Scientist: The target is the ribonuclease P protein component from Bacteroidota.

Target sequence: MSQTFQKTEILKSKTVFGELVQKGASTKKHPFVLLWKKMENSQEFPIRIAFSVSKKRFPLAVDRNAMKRKIREIYRLNKNNWYAKLDANYAVLLIYTSNEKRKTAEMETQLKKVFDLFLSHAEPNC

Starting minibinder: SREYKRRFRRLLRRYKEVRAKRDPGDEEEEIEEIRLPLALRFLYRLLQQEGYDFDLDDPDAEEAVNEFDIDFAQ

A model of the two together, with the target as the first chain:
């Protein structure tokens, strides 16, 4: 199964983003906050996702871009395992909330935990 | 529009309340403190797109709308 991160997996809609940040459900595992919303329309992949990093906590753009790349890489390597457990379509915003750089292994552990919480809340009978 | 301005002001007041009352161990308040700046930034950008010269004369508003970098790829 391909681990390539395709354009149709990216959250692009400003309207959906607005609904997500204003009314979406949430879950947390430090250093991640995950906002999500169940989608009623057809999607090629079960998740459309966007990523966010604090400008206050990472003032240099190179640091923010490095953090986003690391998070995307962890997501790309794990997404198909999560997609296999989803029966519906979702929009997701994944937010890095720490002011510290962390080792990739720690970030992967916590990112898996926050997605496990998301799965349990979004599809509790699956 | 007037609805977006009204909503912006309401969310800004709530952001100030959450920041003032924050309990470091309260997960719900921690999430809301993250979420409100994102919602405020979204509303601010909508007001700008409608052609309003919406002035952020409140320092807390300027802080909130600039707190997060969001990657909308393409």

Colleague: All structures and binding outcomes here come from computation, not measurement.

Scientist: What does Leu43Ile do to the binder?

Colleague: Predicted binding is unchanged. Either side chain, on the binder's second helix, only grazes target Gln22, so branching probably matters little here.

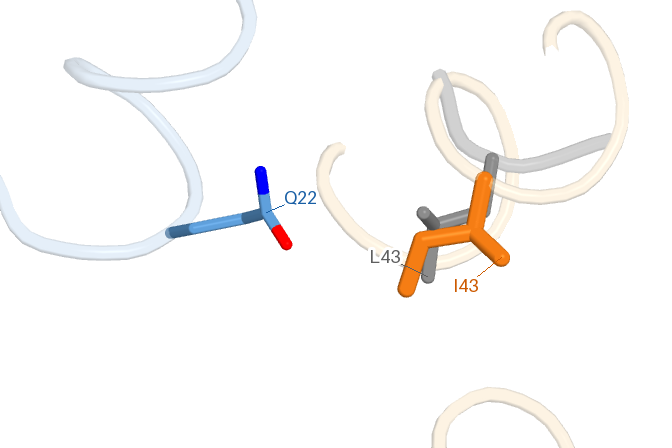
Leu43Ile near target Gln22, with the old side chain gray, the new orange and target residues blue. The close-ups each come from a single predicted structure, whose polar contacts are dashed; only those that persist from model to model count as bonds in the text.

Scientist: What about Asp69Gly, in the binder's strand?

Colleague: It is predicted to be neutral. Aspartate forms salt bridges with target Arg64 and Lys68 and backbone-mediated hydrogen bonds with Ser52 and Val53. Glycine loses these, and binder Asp71 loses its polar links too. The contacts don't explain why this is tolerated.

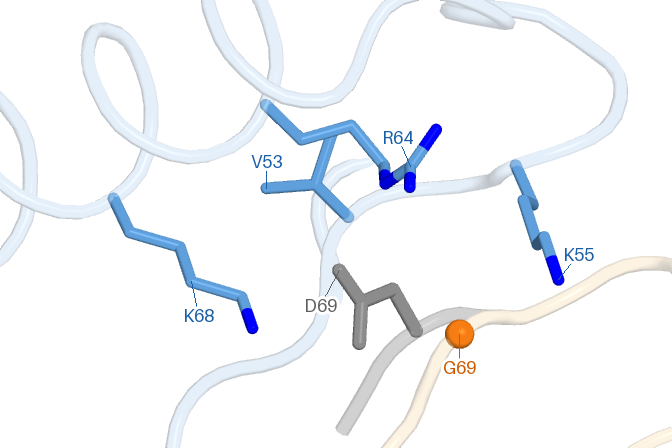
Asp69Gly with target Val53, Lys55, Arg64 and Lys68.

Scientist: And Arg35Tyr with Phe42Gln, both in the second helix?

Colleague: That mutant ranks worse. Arginine hydrogen-bonds to the backbone of target Leu20, Val21 and Gly24, whereas tyrosine just rests against Leu35. Phenylalanine covers target Phe17, Gly18 and Gln22, but glutamine keeps only Gly18. Either loss could be responsible.

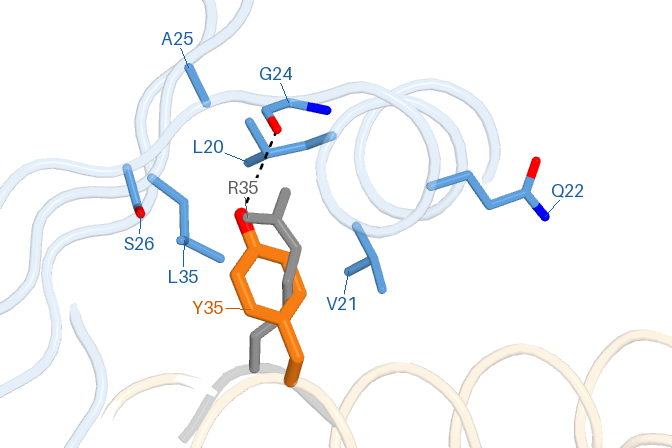
Arg35Tyr with target Leu20, Val21, Gly24 and Leu35.

Scientist: How does Phe68Tyr fare?

Colleague: The calculation has no preference. This strand residue lies against target Ser54 and Ile95. Tyrosine preserves that aromatic contact and adds Val53, without evident benefit.

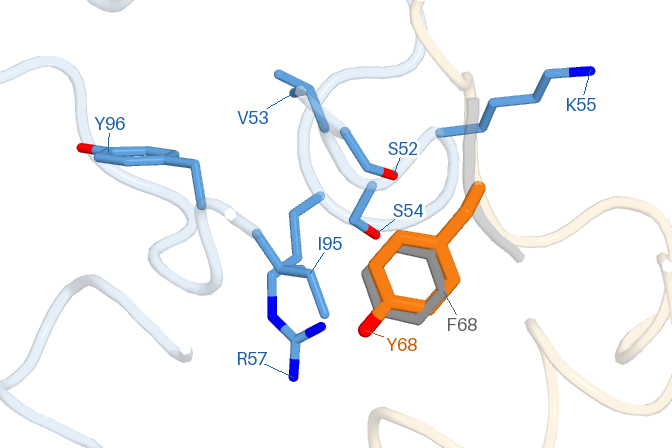
Phe68Tyr with target Val53, Ser54 and Ile95.

Scientist: What if the third helix gets Glu63Asp?

Colleague: Predicted binding stays level. The shorter acid loses the salt bridge to target Lys56, suggesting that this pairing contributes little.

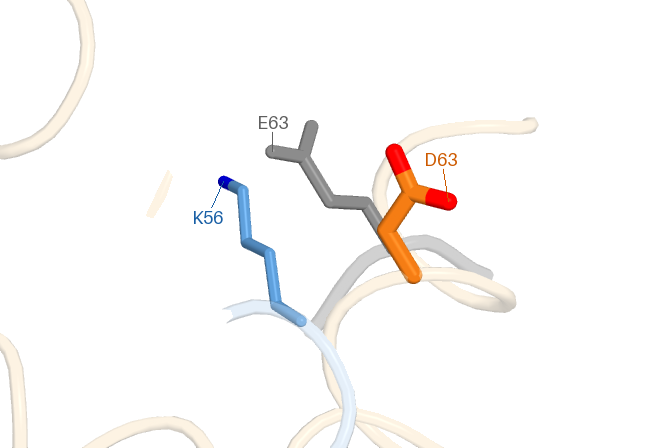
Glu63Asp near target Lys56.

Scientist: And Arg7Ser, in the first helix?

Colleague: It ranks about the same. Serine cannot reproduce arginine's hydrogen bond to target Gln22, which appears dispensable. The starting design remains the parent.

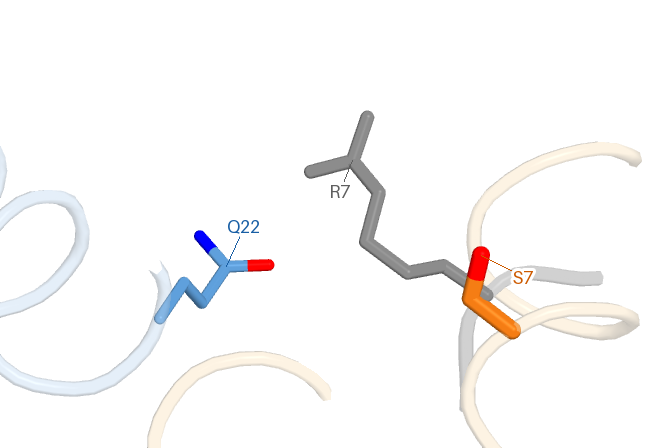
Arg7Ser near target Gln22.

Scientist: What happens with Phe68Trp?

Colleague: Predicted binding is improved, and this becomes the parent. Tryptophan keeps target Ser54 and Ile95 and extends over Ser52 and Val53. Since tyrosine brought no gain, the broader double ring probably covers this patch of the target's sheet more fully.

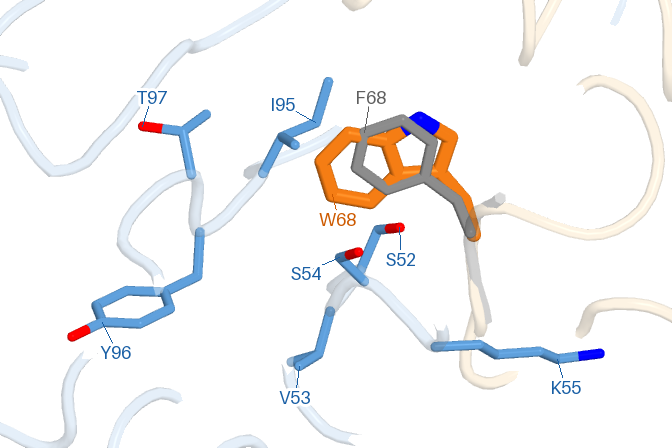
Phe68Trp with target Ser52, Val53, Ser54 and Ile95.

Scientist: How about Phe72Leu, in the loop after the strand?

Colleague: The mutation is predicted to be neutral. In this parent, phenylalanine touches target Leu11, Lys12, Phe17 and Ala50. Leucine retains only Leu11 and Phe17, so a smaller hydrophobic group seems sufficient.

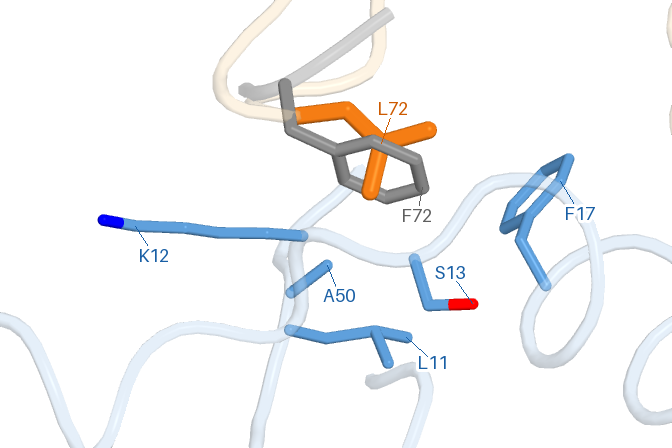
Phe72Leu with target Leu11, Lys12, Phe17 and Ala50.

Scientist: What of Ile31Thr together with Leu38Met, in the second helix?

Colleague: The pair is strongly disfavored by the calculation. Isoleucine nestles against target Ser26 and Lys28, while the smaller, polar threonine scarcely reaches Ser26. Methionine retains leucine's contacts with target Val21, Leu93 and Ile95. The visible loss is at position 31, but methionine could also fit less well, and neither mutation is tested alone.

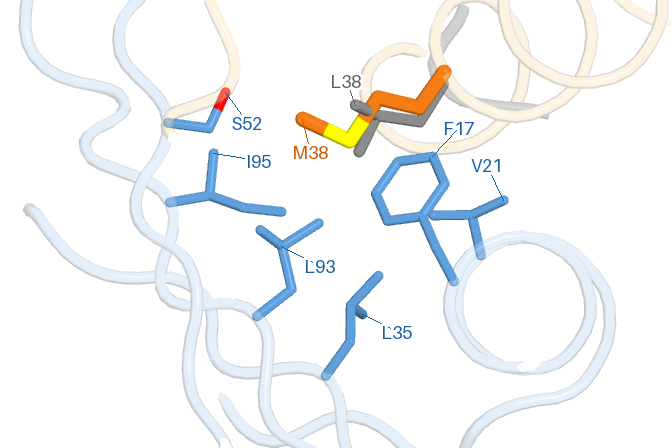
Leu38Met with target Val21, Leu93 and Ile95.

Scientist: And Ile70Val with Phe72Met?

Colleague: This mutant is more likely to bind, by the model, and both mutations join Trp68 in the new parent. Valine, in the strand, still meets target Phe17. Methionine keeps target Lys12 and Phe17 but gives up Leu11 and Ala50, while binder Ile31 gains target Val33. Smaller or more flexible side chains may settle better around Phe17, though neither mutation can be credited separately.

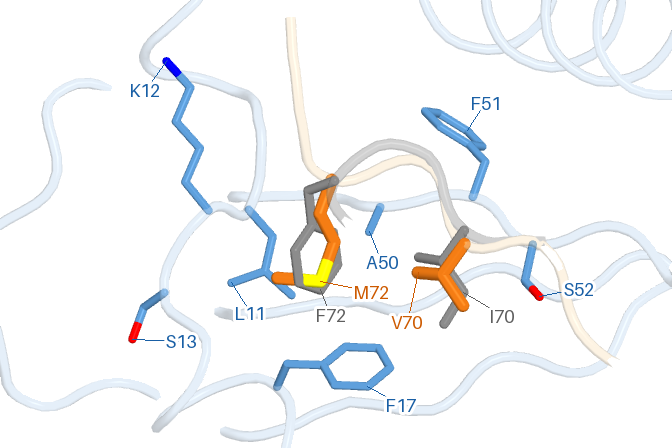
Ile70Val and Phe72Met with target Leu11, Lys12, Phe17 and Ala50.

Scientist: What do Leu46Met and Asn66Phe do together?

Colleague: They leave predicted binding unchanged. Position 46, in the second helix, has no stable target contact with either residue. Position 66, in the third, merely brushes target Lys55 before and after, so the ring apparently finds little to cover.

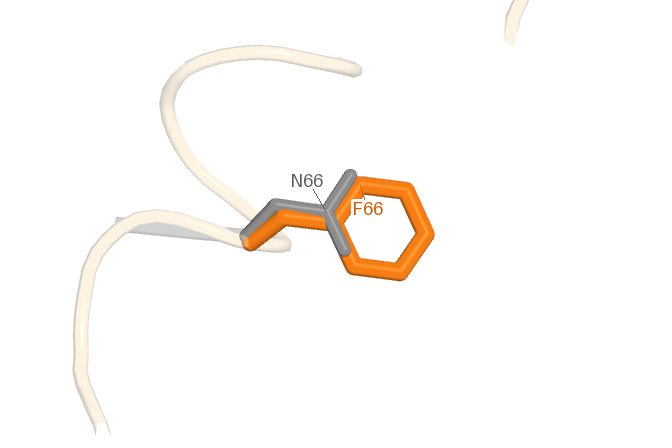
Asn66Phe, with no target residue close enough to draw.

Scientist: How about Ile34Met with Ala39Ser, in the second helix?

Colleague: Predicted binding is greatly reduced. Isoleucine contacts target Ile95 and Thr97, and methionine keeps only Thr97. Serine trades alanine's nonpolar contact with target Val21 for a hydrogen bond to its backbone. Both give up hydrophobic packing, a plausible cause, but this mutant cannot separate them.

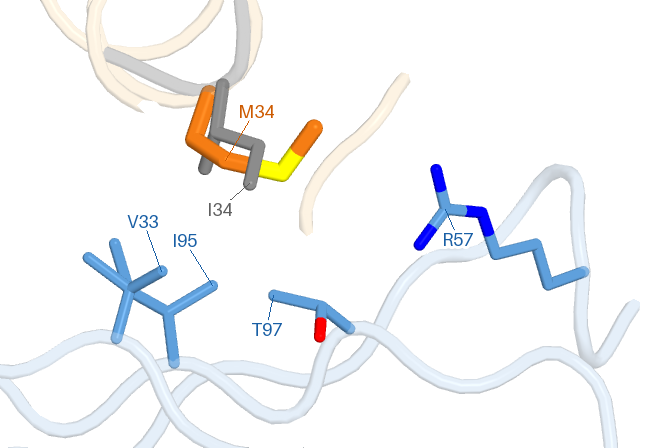
Ile34Met with target Val33, Ile95 and Thr97.

Scientist: What does Ala39Ile do?

Colleague: It ranks alongside the parent. Isoleucine maintains contact with target Val21 and adds Gln22, while binder Ile31 loses target Lys28 and Val33. There seems to be room for a larger nonpolar group, but no net reward.

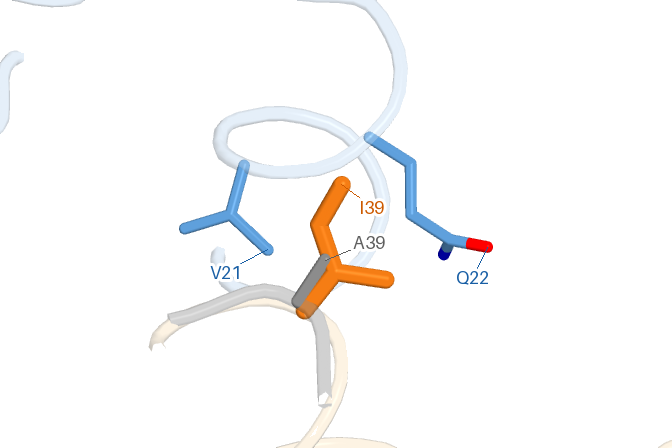
Ala39Ile with target Val21 and Gln22.

Scientist: And Leu46Met alone?

Colleague: It is predicted to be neutral, consistent with neither side chain steadily engaging the target.

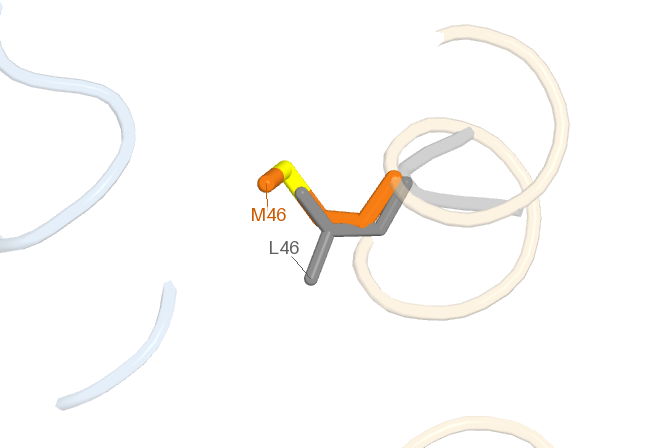
Leu46Met, with no target residue close enough to draw.

Scientist: What about Arg35Met with Phe42Asn?

Colleague: The calculation disfavors it. Methionine touches target Val21 and Leu35 but cannot supply arginine's hydrogen bonds to the target backbone. Asparagine keeps target Gly18 while losing Phe17 and Gln22. As with the earlier pair at these positions, either change could matter.

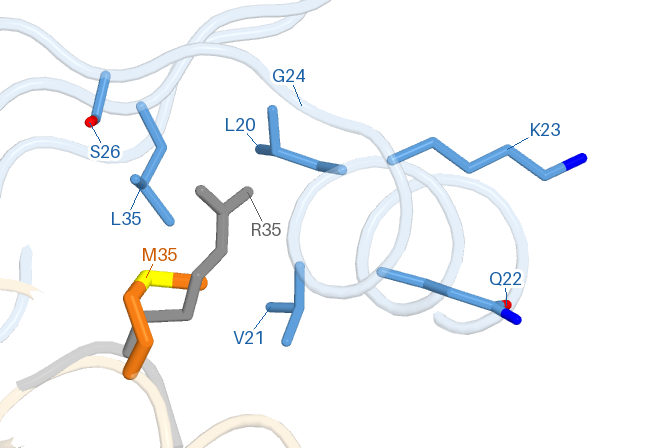
Arg35Met with target Leu20, Val21, Gly24 and Leu35.

Scientist: And Phe42Asn with Trp68His?

Colleague: This one is less likely to bind, by the model. Asparagine now touches target Phe17 and hydrogen-bonds to the backbone of Lys14, but loses Gly18 and Gln22. Histidine replaces tryptophan's broad coverage with a hydrogen bond to target Ser52. The new polar bonds apparently fail to make up for the lost aromatic surface.

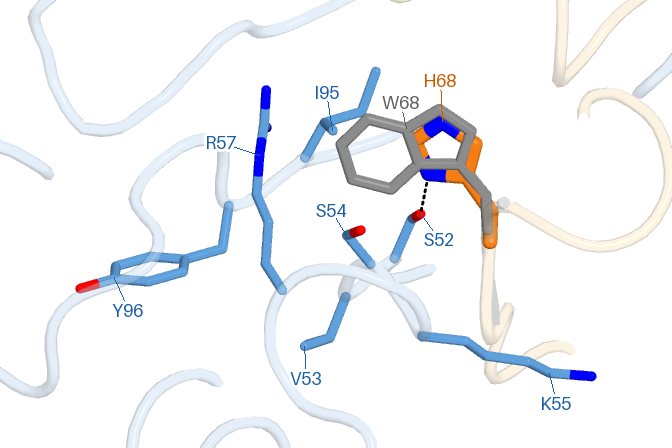
Trp68His with target Ser52, Val53, Ser54 and Ile95.

Scientist: How does Ala39Ser fare with Leu46Met?

Colleague: It ranks far worse. Serine only skims target Val21 and Gln22, methionine stays uninvolved, and binder Ile31 and Asp69 lose contacts. Leu46Met alone is neutral, which points to serine. Since alanine and isoleucine are both tolerated, the likely problem is a hydroxyl that is costly to bury beside target Val21.

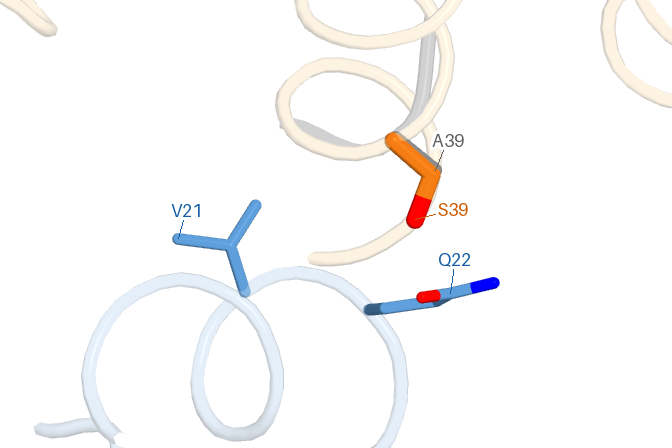
Ala39Ser with target Val21 and Gln22, the old binder laid onto the new pose.

Scientist: What about Arg35Met by itself?

Colleague: It is predicted to be deleterious. Methionine again lies against target Val21 and Leu35 without the hydrogen bonds to Leu20, Val21 and Gly24. Arginine probably suits the backbone carbonyls exposed where that target helix ends. This mutation could suffice to explain the drop with Phe42Asn alongside it.

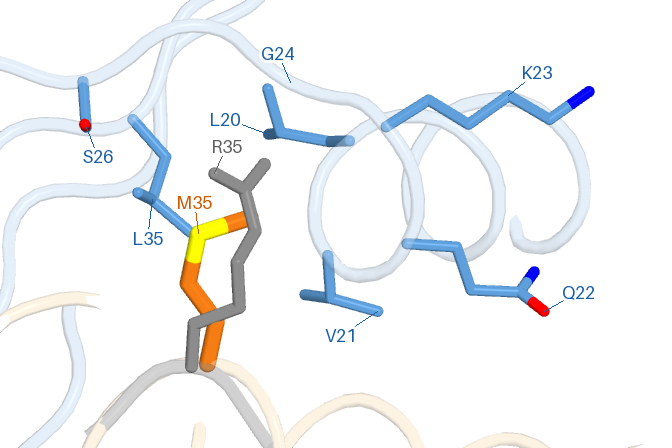
Arg35Met with target Leu20, Val21, Gly24 and Leu35.

Scientist: And Arg9Phe, in the first helix, with Leu46Met?

Colleague: Predicted binding is unchanged. Neither position makes a lasting target contact before or after, which probably explains it.

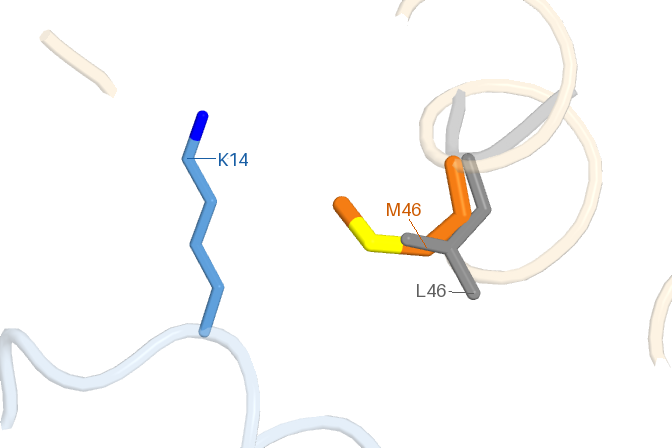
Leu46Met near target Lys14.

Scientist: Which design is best overall?

Colleague: The one carrying Phe68Trp, Ile70Val and Phe72Met. It ranks far better than the start, and its predicted interface is confident.

Final sequence: SREYKRRFRRLLRRYKEVRAKRDPGDEEEEIEEIRLPLALRFLYRLLQQEGYDFDLDDPDAEEAVNEWDVDMAQ

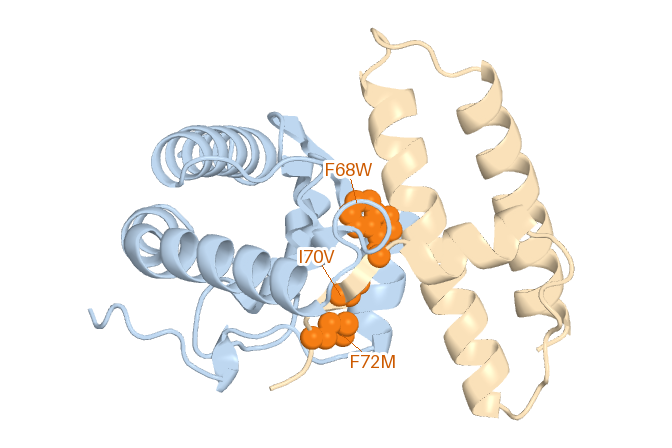
The final complex, with the target pale blue, the binder pale orange and side chains differing from the start as orange spheres.

Scientist: So what does this target want from a binder?

Colleague: The predictions favor a largely hydrophobic helix face beside a strand that pairs with the target's sheet. On the strand, they favor tryptophan at 68, over target Ser52 to Ser54 and Ile95, and the combination of Val70 and Met72 against target Phe17.

On the helix, they favor arginine at 35 to bond with the target backbone, and a nonpolar residue at 39 against target Val21. Binder Ile31, Ile34, Leu38 and Phe42 are worth keeping, although the evidence comes only from paired mutations.

The calculation disfavors serine at 39, methionine at 35, and combinations that swap hydrophobic contacts for small polar groups. The salt bridges from binder Glu63 and Asp69 each appear dispensable, and the substitutions at 7, 9, 43, 46 and 66 offer no predicted gain.